Researcher: A helix-borne tryptophan is the most distinctive residue of this site, on a toxin from Bacteroidota. The target sequence, possibly one domain, is MPKYDFLISIKAKEDLQRIWEYTFENWSENQADDYYLSIVNKIEQICDHPFSGIDCDFIRAGYRKAWIKSHVIFYRLASNHTIEIIRILHQKQDVNPDLFL

The starting nanobody is QVQLQESGGGLVQAGGSLRLSCAASGTLSSFDAIGWYRQAPGKEREFVATIILGGDTKYADSVKGRFTISRDNAKNTVYLQMNSLKPEDTAVYYCAVGLVIRIGGRIVYAYWGQGTQVTVSS

Predicted structure:
Amino acid sequence: MPKYDFLISIKAKEDLQRIWEYTFENWSENQADDYYLSIVNKIEQICDHPFSGIDCDFIRAGYRKAWIKSHVIFYRLASNHTIEIIRILHQKQDVNPDLFL
Amino acid sequence: QVQLQESGGGLVQAGGSLRLSCAASGTLSSFDAIGWYRQAPGKEREFVATIILGGDTKYADSVKGRFTISRDNAKNTVYLQMNSLKPEDTAVYYCAVGLVIRIGGRIVYAYWGQGTQVTVSS
């Protein structure tokens, strides 16, 4: 099976940086690194199984979501066998289309 | 997925030169930083050099003026030119890629290569 690559959008990179900073401030540098790496590992799992995420058409057609610990990765399948990571948001955050503008 | 492969290591006499290569595959464009680290037997892994998106470079004090990091975007490859090599440069050299954390400029590396041995004889 062809393997998908991934691209992390500018907003998703900002989300990752906020997650790292929050984890560092509340726990430790090591836990922040570990959590960041766990999110990267989940993105790789999505690349292995691109359709495993749950359909999020109510946000935008073609968007899907998957969970990692306390966060939700929102992504879509782009052309050229690439997964685009759109946002990485806390699971308790209210999700509306404005977060994806 | 990013895969990193180092090459260019070997045995060299003190005062000599080597050029290490780090060939990358996959989604390097999603990451900000590429770095070189080294580990000598019985020592902790130490920073050598980094290049970030935009071209800015940083070097460990022990290698400044002797080592140069560069990037060839067409070949998706990062190089470490090592000149005026000393026996204390003997180590396994690793390349790594990651993101720059805005607070403090720290780099969190997501992918590491397997390493290439550099041995500098006196």
């Amino acid at each position: 099976m062809p393997k998908y690559d991934f691209l992390i959008s500018i907003k998703a990179k900002e989300d990752l940086q906020r997650i790292w900073e929050y984890t560092f401030e509340n726990w430790s540098e090591n836990q922040a690194d570990d959590y960041y790496l766990s999110i990267v590992n989940k993105i790789e799992q999505i690349c292995d199984h691109p359709f495993s995420g749950i359909d999020c058409d109510f946000i935008r057609a073609g968007y899907r979501k998957a969970w990692i610990k306390s966060h939700v990765i929102f992504y879509r399948l782009a052309s050229n066998h690439t997964i685009e990571i759109i946002r990485i948001l806390h699971q308790k955050q209210d999700v509306n289309p404005d977060l994806f503008l | 997925q990013v895969q990193l492969q180092e090459s260019g290591g070997g045995l060299v006499q003190a005062g000599g030169s080597l050029r290490l290569s780090c060939a990358a595959s996959g989604t390097l464009s999603s990451f900000d930083a590429i770095g070189w680290y080294r580990q000598a037997p019985g020592k902790e892994r130490e920073f050598v050099a980094t290049i970030i998106l935009g071209g800015d470079t940083k070097y460990a004090d022990s290698v400044k003026g002797r080592f140069t990091i560069s990037r060839d975007n067409a070949k998706n490859t990062v190089y470490l030119q090592m000149n005026s090599l000393k026996p204390e440069d003997t180590a396994v050299y690793y390349c790594a890629v990651g993101l720059v954390i805005r607070i403090g400029g720290r780099i969190v590396y997501a992918y590491w290569g397997q390493g290439t041995q550099v041995t500098v004889s006196s």

Modeller: Every structure here is computed, and every verdict on binding is a prediction from a modelled interface, not a measurement. Numbering runs sequentially along each chain, not by antibody convention. Each design modifies the reference, the best binder so far.

Researcher: Binder G26 in CDR1 grazes target D5, and G98 in CDR3 grazes target Y36. After G26R and G98R, how well does it bind?

Modeller: Probably far less well than before. No reliable pose emerges, perhaps because arginine needs room that these glycines don't offer.

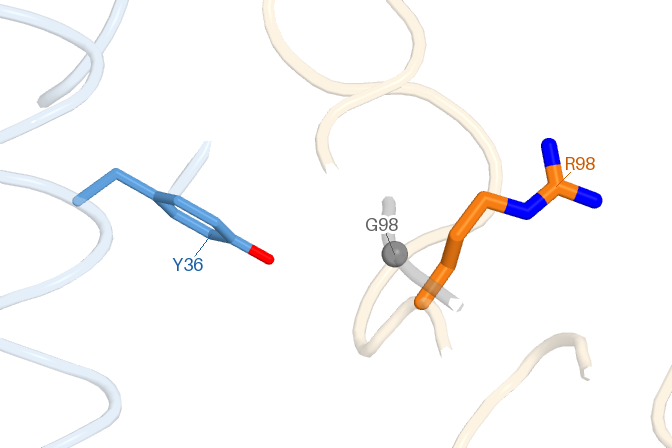
G98R near target Y36, with the old side chain gray, the new orange and the target blue. In every panel, a dashed line is a polar contact in that particular model; the text counts only contacts that most of the models share.

Researcher: Binder S30 hydrogen-bonds to target I8 and K13, while R106 lies against target W20 and forms salt bridges with its E29 and D33. Does the S30D, R106V design retain less affinity?

Modeller: Yes, far less is predicted, and its placement is uncertain. Valine cannot pair with those acids, a plausible cost.

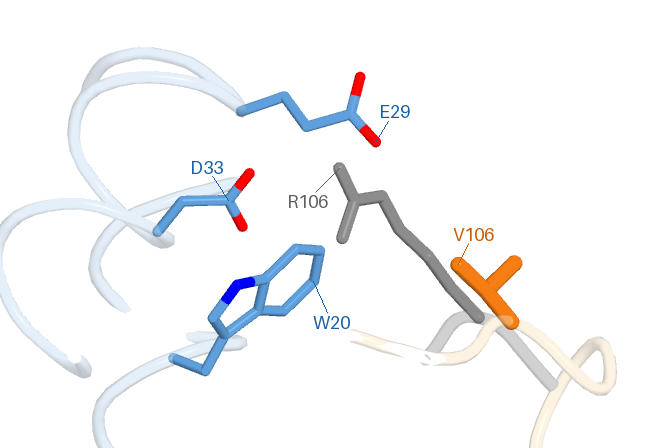
R106V overlaid on the reference pose, with target W20, E29 and D33.

Researcher: In CDR3, L99 contacts target K13 and Y36, and V108 target W20, D33 and Y36. Imagine L99Y with V108Y. How would affinity compare?

Modeller: Far lower, by prediction, with no dependable pose. Two added rings may crowd the target around Y36.

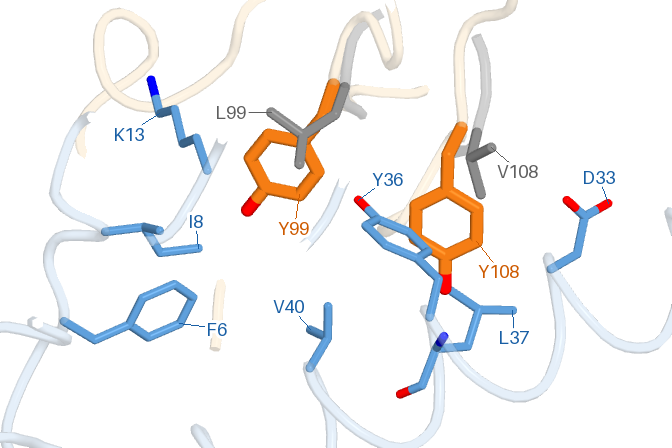
L99Y and V108Y on the reference pose, with target residues including K13, D33 and Y36.

Researcher: Binder D32 pairs with target K13, the V100 and R102 backbones bond to target Q17, and R106 holds the two acids. Do D32N, V100G, R102V and R106G favour complex formation?

Modeller: It is predicted to be strongly disfavoured. The geometry is unresolved, but losing salt bridges on two loops could explain it.

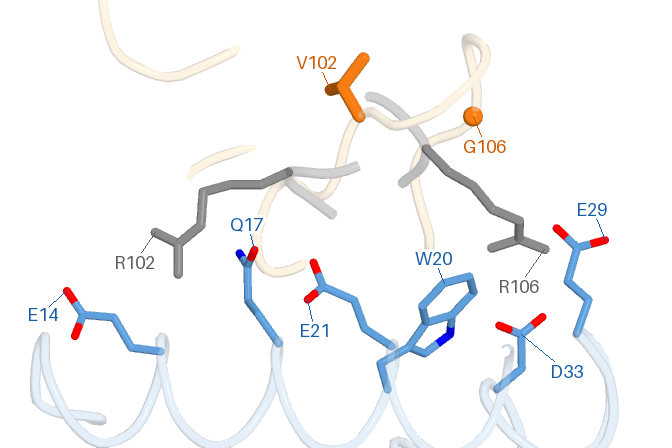
R102V and R106G on the reference pose, with target residues including Q17, E29 and D33.

Researcher: Binder S30 sits against target I8, and A110 against target V40. True or false: with S30Y and A110S, it no longer binds as well?

Modeller: True, predicted binding is much weaker, without a clear pose. Tyrosine may be too large, or serine too polar beside valine.

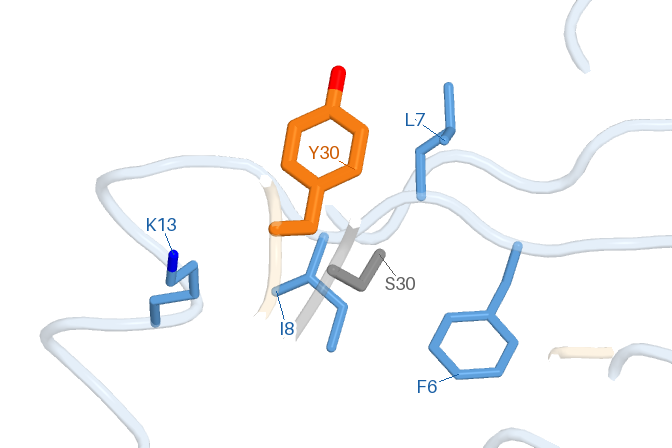
S30Y beside target F6, L7, I8 and K13.

Researcher: G98F and A110T alter the small CDR3 residues by target Y36 and V40. True or false: this design would outperform the reference?

Modeller: False, it is expected to fall far short. It cannot be placed reliably, and I suspect the loop's base lacks room.

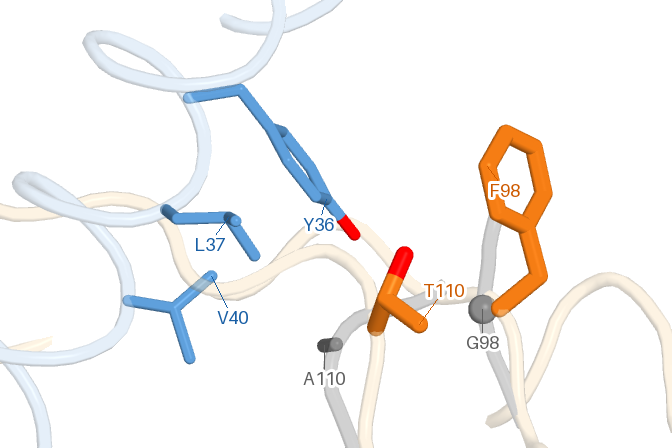
G98F and A110T on the reference pose, with target Y36, L37 and V40.

Researcher: Binder G26 skims target D5, and I103 in CDR3 rests on target E21. How is binding after G26T and I103T?

Modeller: Probably about the same, so the starting design remains the reference. T26 still skims target D5, and T103 brushes target Q17 and E21. Both positions seem peripheral enough to accept threonine.

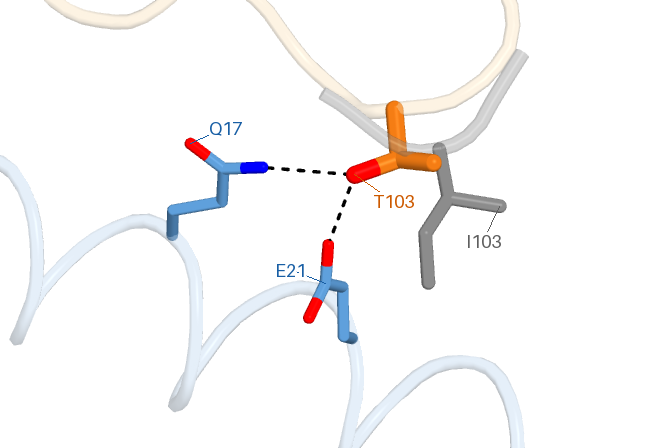
I103T beside target Q17 and E21.

Researcher: Binder S29 lightly contacts target L7 and K13, as Y109 does target L37. Does the S29V, Y109F design retain less affinity?

Modeller: Yes, less is predicted. Both replacements remain marginal contacts. Binder S30 loses its packing against target I8, but contacts form elsewhere, so the cause is unclear.

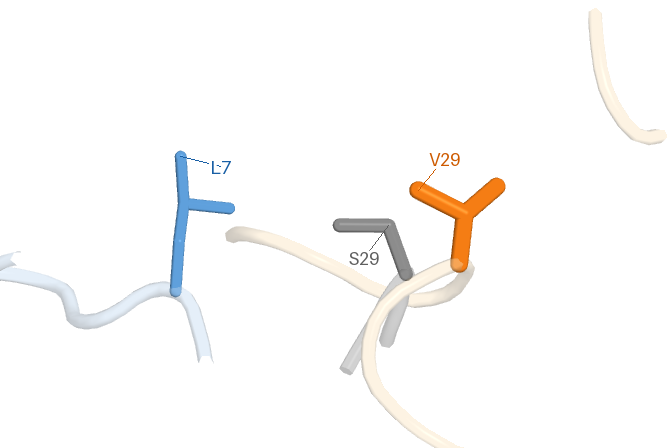
S29V beside target L7.

Researcher: Binder G98 and L99 adjoin target Y36, I101 meets target W20, and A110 target V40. How would affinity compare with G98Y, L99F, I101V and A110L?

Modeller: Computed affinity is far lower, with no trustworthy pose. Enlarging three residues may overfill this face of CDR3.

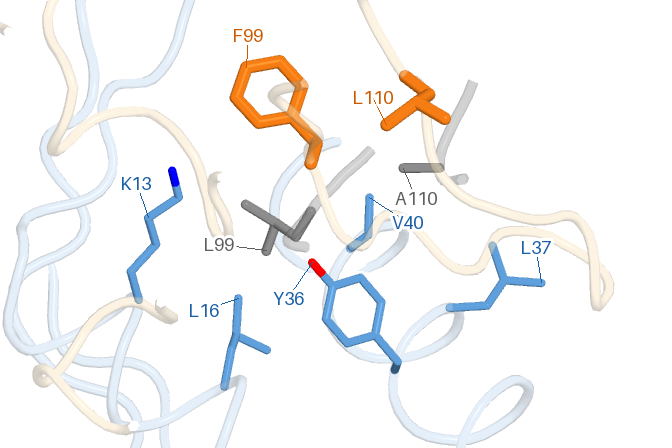
L99F and A110L with target K13, L16, Y36, L37 and V40.

Researcher: In CDR3, G104 has no lasting contact, while V108 touches target W20, D33 and Y36. Do G104R and V108L favour the complex?

Modeller: It is favoured in the prediction, and this becomes the reference. R104 lies against target W20 and pairs with target E29, while L108 meets target D33, Y36 and L37. Arginine suits an aromatic ring beside an acid, and leucine extends the nonpolar reach, so either could help.

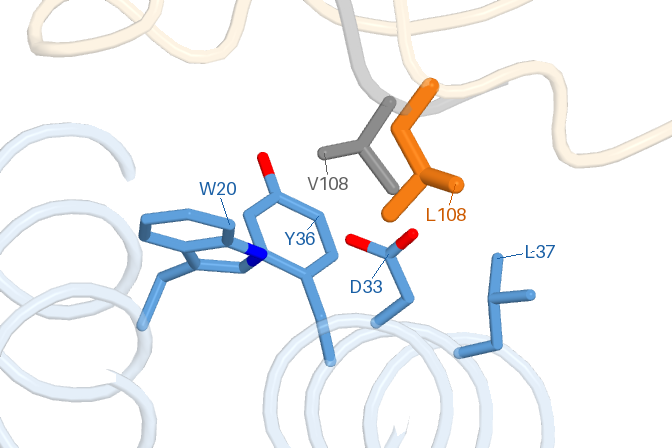
V108L with target W20, D33, Y36 and L37.

Researcher: Binder I101 now contacts target W20 and Y36, while I34 in CDR1 has no steady partner. True or false: I34V with I101V weakens binding?

Modeller: True, and the predicted drop is large. Neither valine holds a target contact. The shorter residue 101 probably falls short of the rings, though I34V could act within the nanobody.

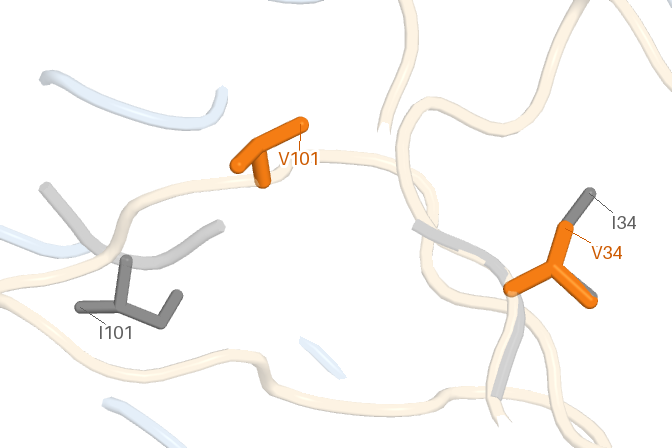
I101V and I34V, with the old binder overlaid on the new pose.

Researcher: Binder S30 bonds to target I8 and K13, and A110 now just brushes target L37 and V40. True or false: S30L with A110F would beat the reference?

Modeller: False, it is predicted to do far worse, with no settled pose. Leucine lacks serine's hydroxyl, and phenylalanine may collide with the helix.

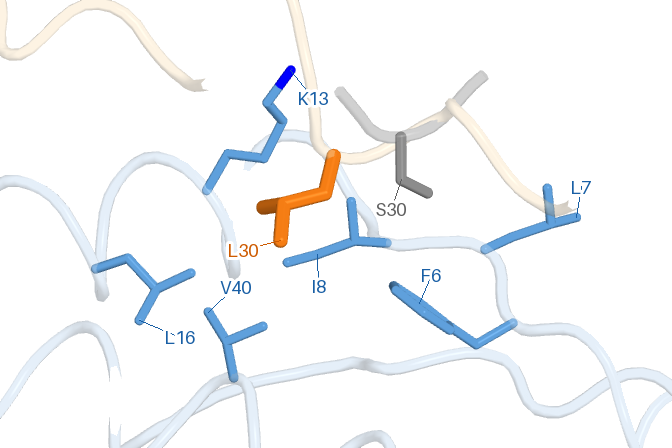
S30L among target residues including F6, I8 and K13.

Researcher: Binder D32 pairs with target K13, and Y109 grazes target L37. How is binding after D32S and Y109G?

Modeller: Probably far poorer. The arrangement is uncertain, but serine gives up the charge pair and glycine may loosen CDR3.

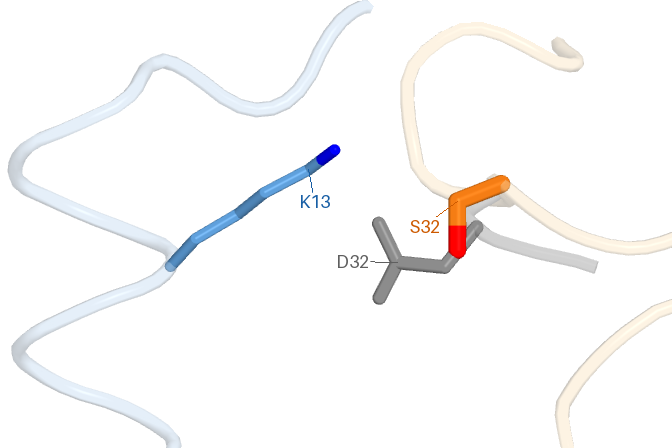
D32S on the reference pose, with target K13.

Researcher: Binder R104 engages target W20 and E29, and L108 target D33, Y36 and L37. Do R104G and L108P leave less affinity?

Modeller: Yes, far less is expected, and no convincing pose appears. The arginine side chain is gone, and proline may distort the loop.

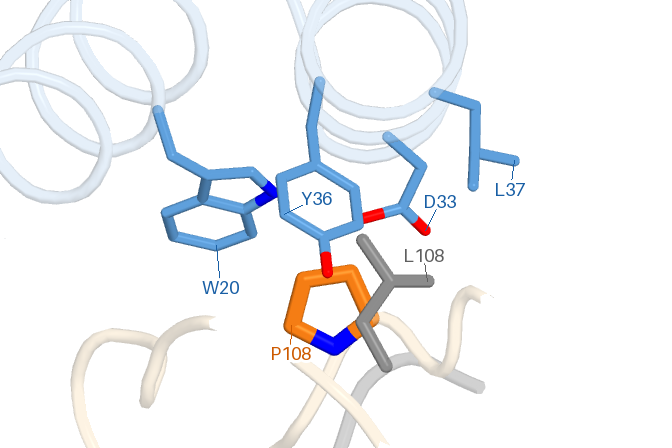
L108P with target W20, D33, Y36 and L37.

Researcher: Binder R104 and R106 pair with the target's acids, A110 skims target L37 and V40, and Y111 contacts target V40 and E44. How would R104N, R106H, A110I and Y111K compare?

Modeller: Modelled affinity is far lower. N104 hardly reaches the target, and H106 only hydrogen-bonds to target D33. I110 packs against target L37 and V40, and K111 pairs with target E44, apparently too little to replace the arginines and the ring.

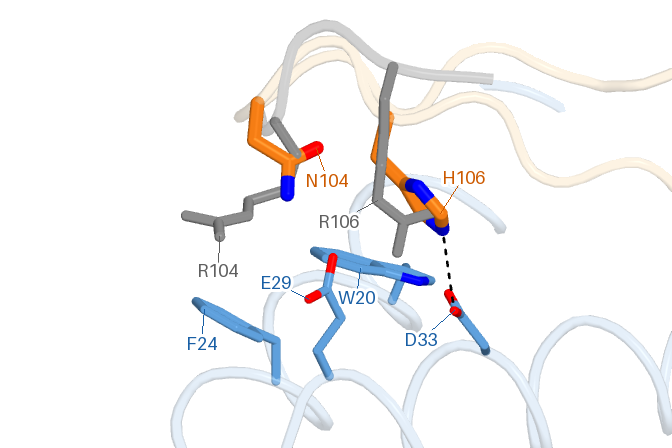
R106H and R104N with target W20, F24, E29 and D33.

Researcher: Binder T27 touches target D5, S30 target I8, I101 target W20 and Y36, and R102 target Q17. Do T27H, S30L, I101L and R102T favour the complex?

Modeller: It is disfavoured, by prediction. H27 meets target K3 and F6, and L30 target F6, I8 and V40, while L101 and T102 keep their partners. Lost hydrogen bonds at position 30, or lost packing by binder F31 and Y111, may outweigh the gains.

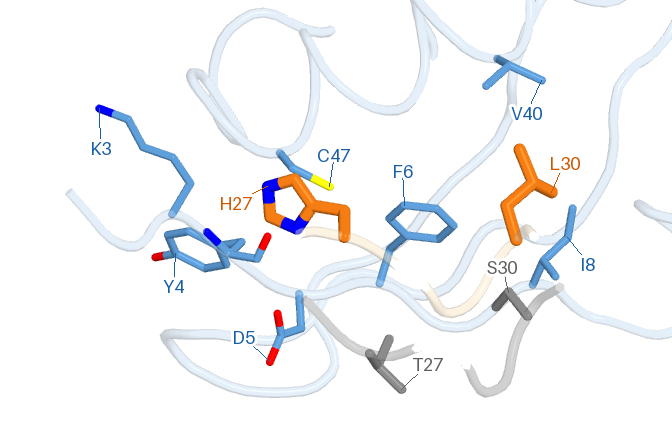
S30L and T27H with target residues including K3, F6, I8 and V40.

Researcher: Binder F31 touches target F6, R102 target Q17, and I103 target W20 and E21, while G54 in CDR2 has no steady contact. True or false: F31Y, G54D, R102V and I103V weaken binding?

Modeller: False, predicted binding improves, making this the reference. The pose shifts. Y31 packs against target F6 and V40 and hydrogen-bonds to target E44, and binder L99 gains target F6 and I8. V102 keeps the backbone bond to target Q17, V103 stays on target W20, and D54 remains unengaged. Tyrosine's hydroxyl plausibly helps by reaching an acid beside a nonpolar patch, but its effect isn't isolated.

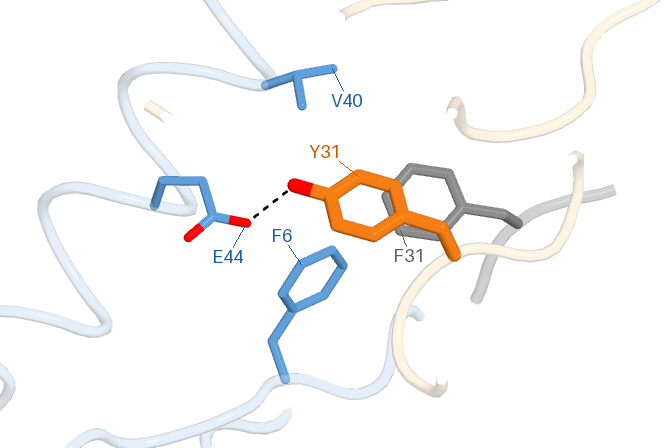
F31Y with target F6, V40 and E44.

Researcher: Neither L53 nor T57, in CDR2, steadily touches the target. True or false: L53G with T57I would outperform the reference?

Modeller: True, it is predicted to, and both substitutions carry forward. Neither new residue engages the target, so the contacts don't explain the gain.

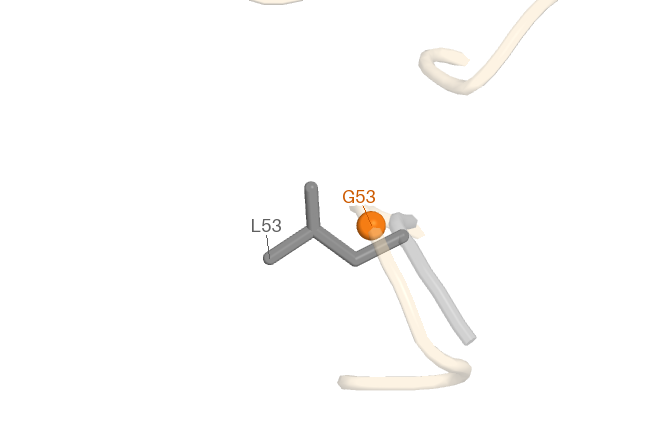
L53G, with no target residue close enough to draw.

Researcher: Binder Y31 bonds to target E44, R106 pairs with target E29 and D33, Y109 brushes target Y36, and Y111 contacts target L37, V40 and N41. How is binding after Y31W, R106S, Y109M and Y111S?

Modeller: Probably much weaker. W31 packs but lacks the hydrogen bond, S106 loses contact, and M109 and S111 only graze the target. The missing salt bridges and tyrosine contacts are likely costs.

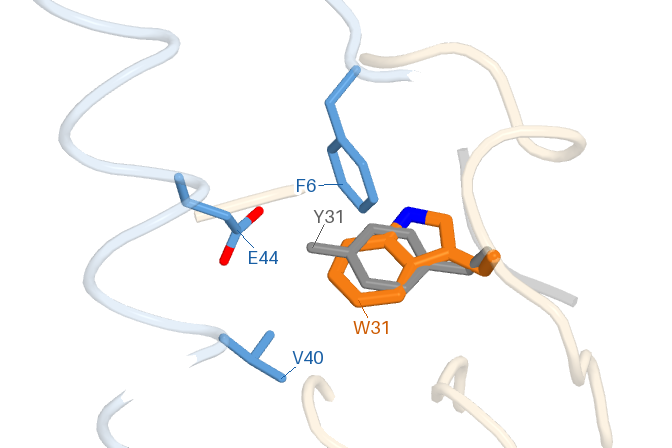
Y31W with target F6, V40 and E44.

Researcher: Which design is best overall?

Modeller: The one carrying F31Y, L53G, G54D, T57I, R102V, I103V, G104R and V108L. It has a confidently modelled interface and is predicted to bind far better than the start: QVQLQESGGGLVQAGGSLRLSCAASGTLSSYDAIGWYRQAPGKEREFVATIIGDGDIKYADSVKGRFTISRDNAKNTVYLQMNSLKPEDTAVYYCAVGLVIVVRGRILYAYWGQGTQVTVSS

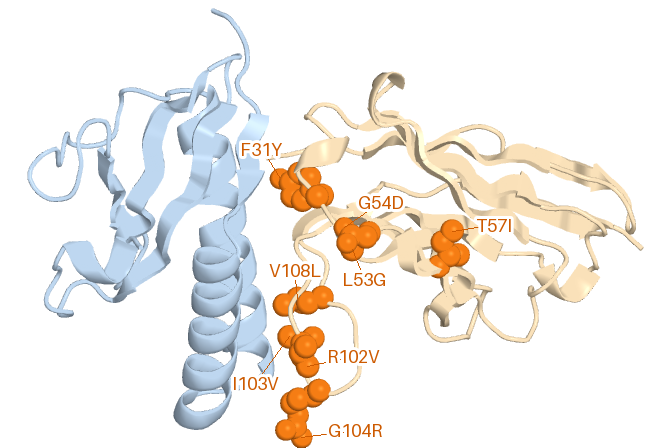
The final complex, with the target pale blue, the binder pale orange and side chains that differ from the start as orange spheres.

Researcher: What does this target want from a binder?

Modeller: The predictions favour medium-sized aliphatic residues, binder L99, I101 and L108, over the patch around target L16, W20 and Y36. Binder R104 ends up against target W20 and F24, without its earlier salt bridge. Complementary charges flank this core: binder R106 with target E29 and D33, and binder D32 with target K13. Tyrosines at binder 31 and 111 combine packing on target V40 with hydrogen bonds to target E44 and N41, respectively. Position 102 holds target Q17 through its backbone and can do without arginine.

They argue against enlarging binder G98 or A110, putting rings at 99 or 108, shortening I101, or replacing S30, D32, R106 or Y111. Those substitutions always come with others, so each warning is an inference.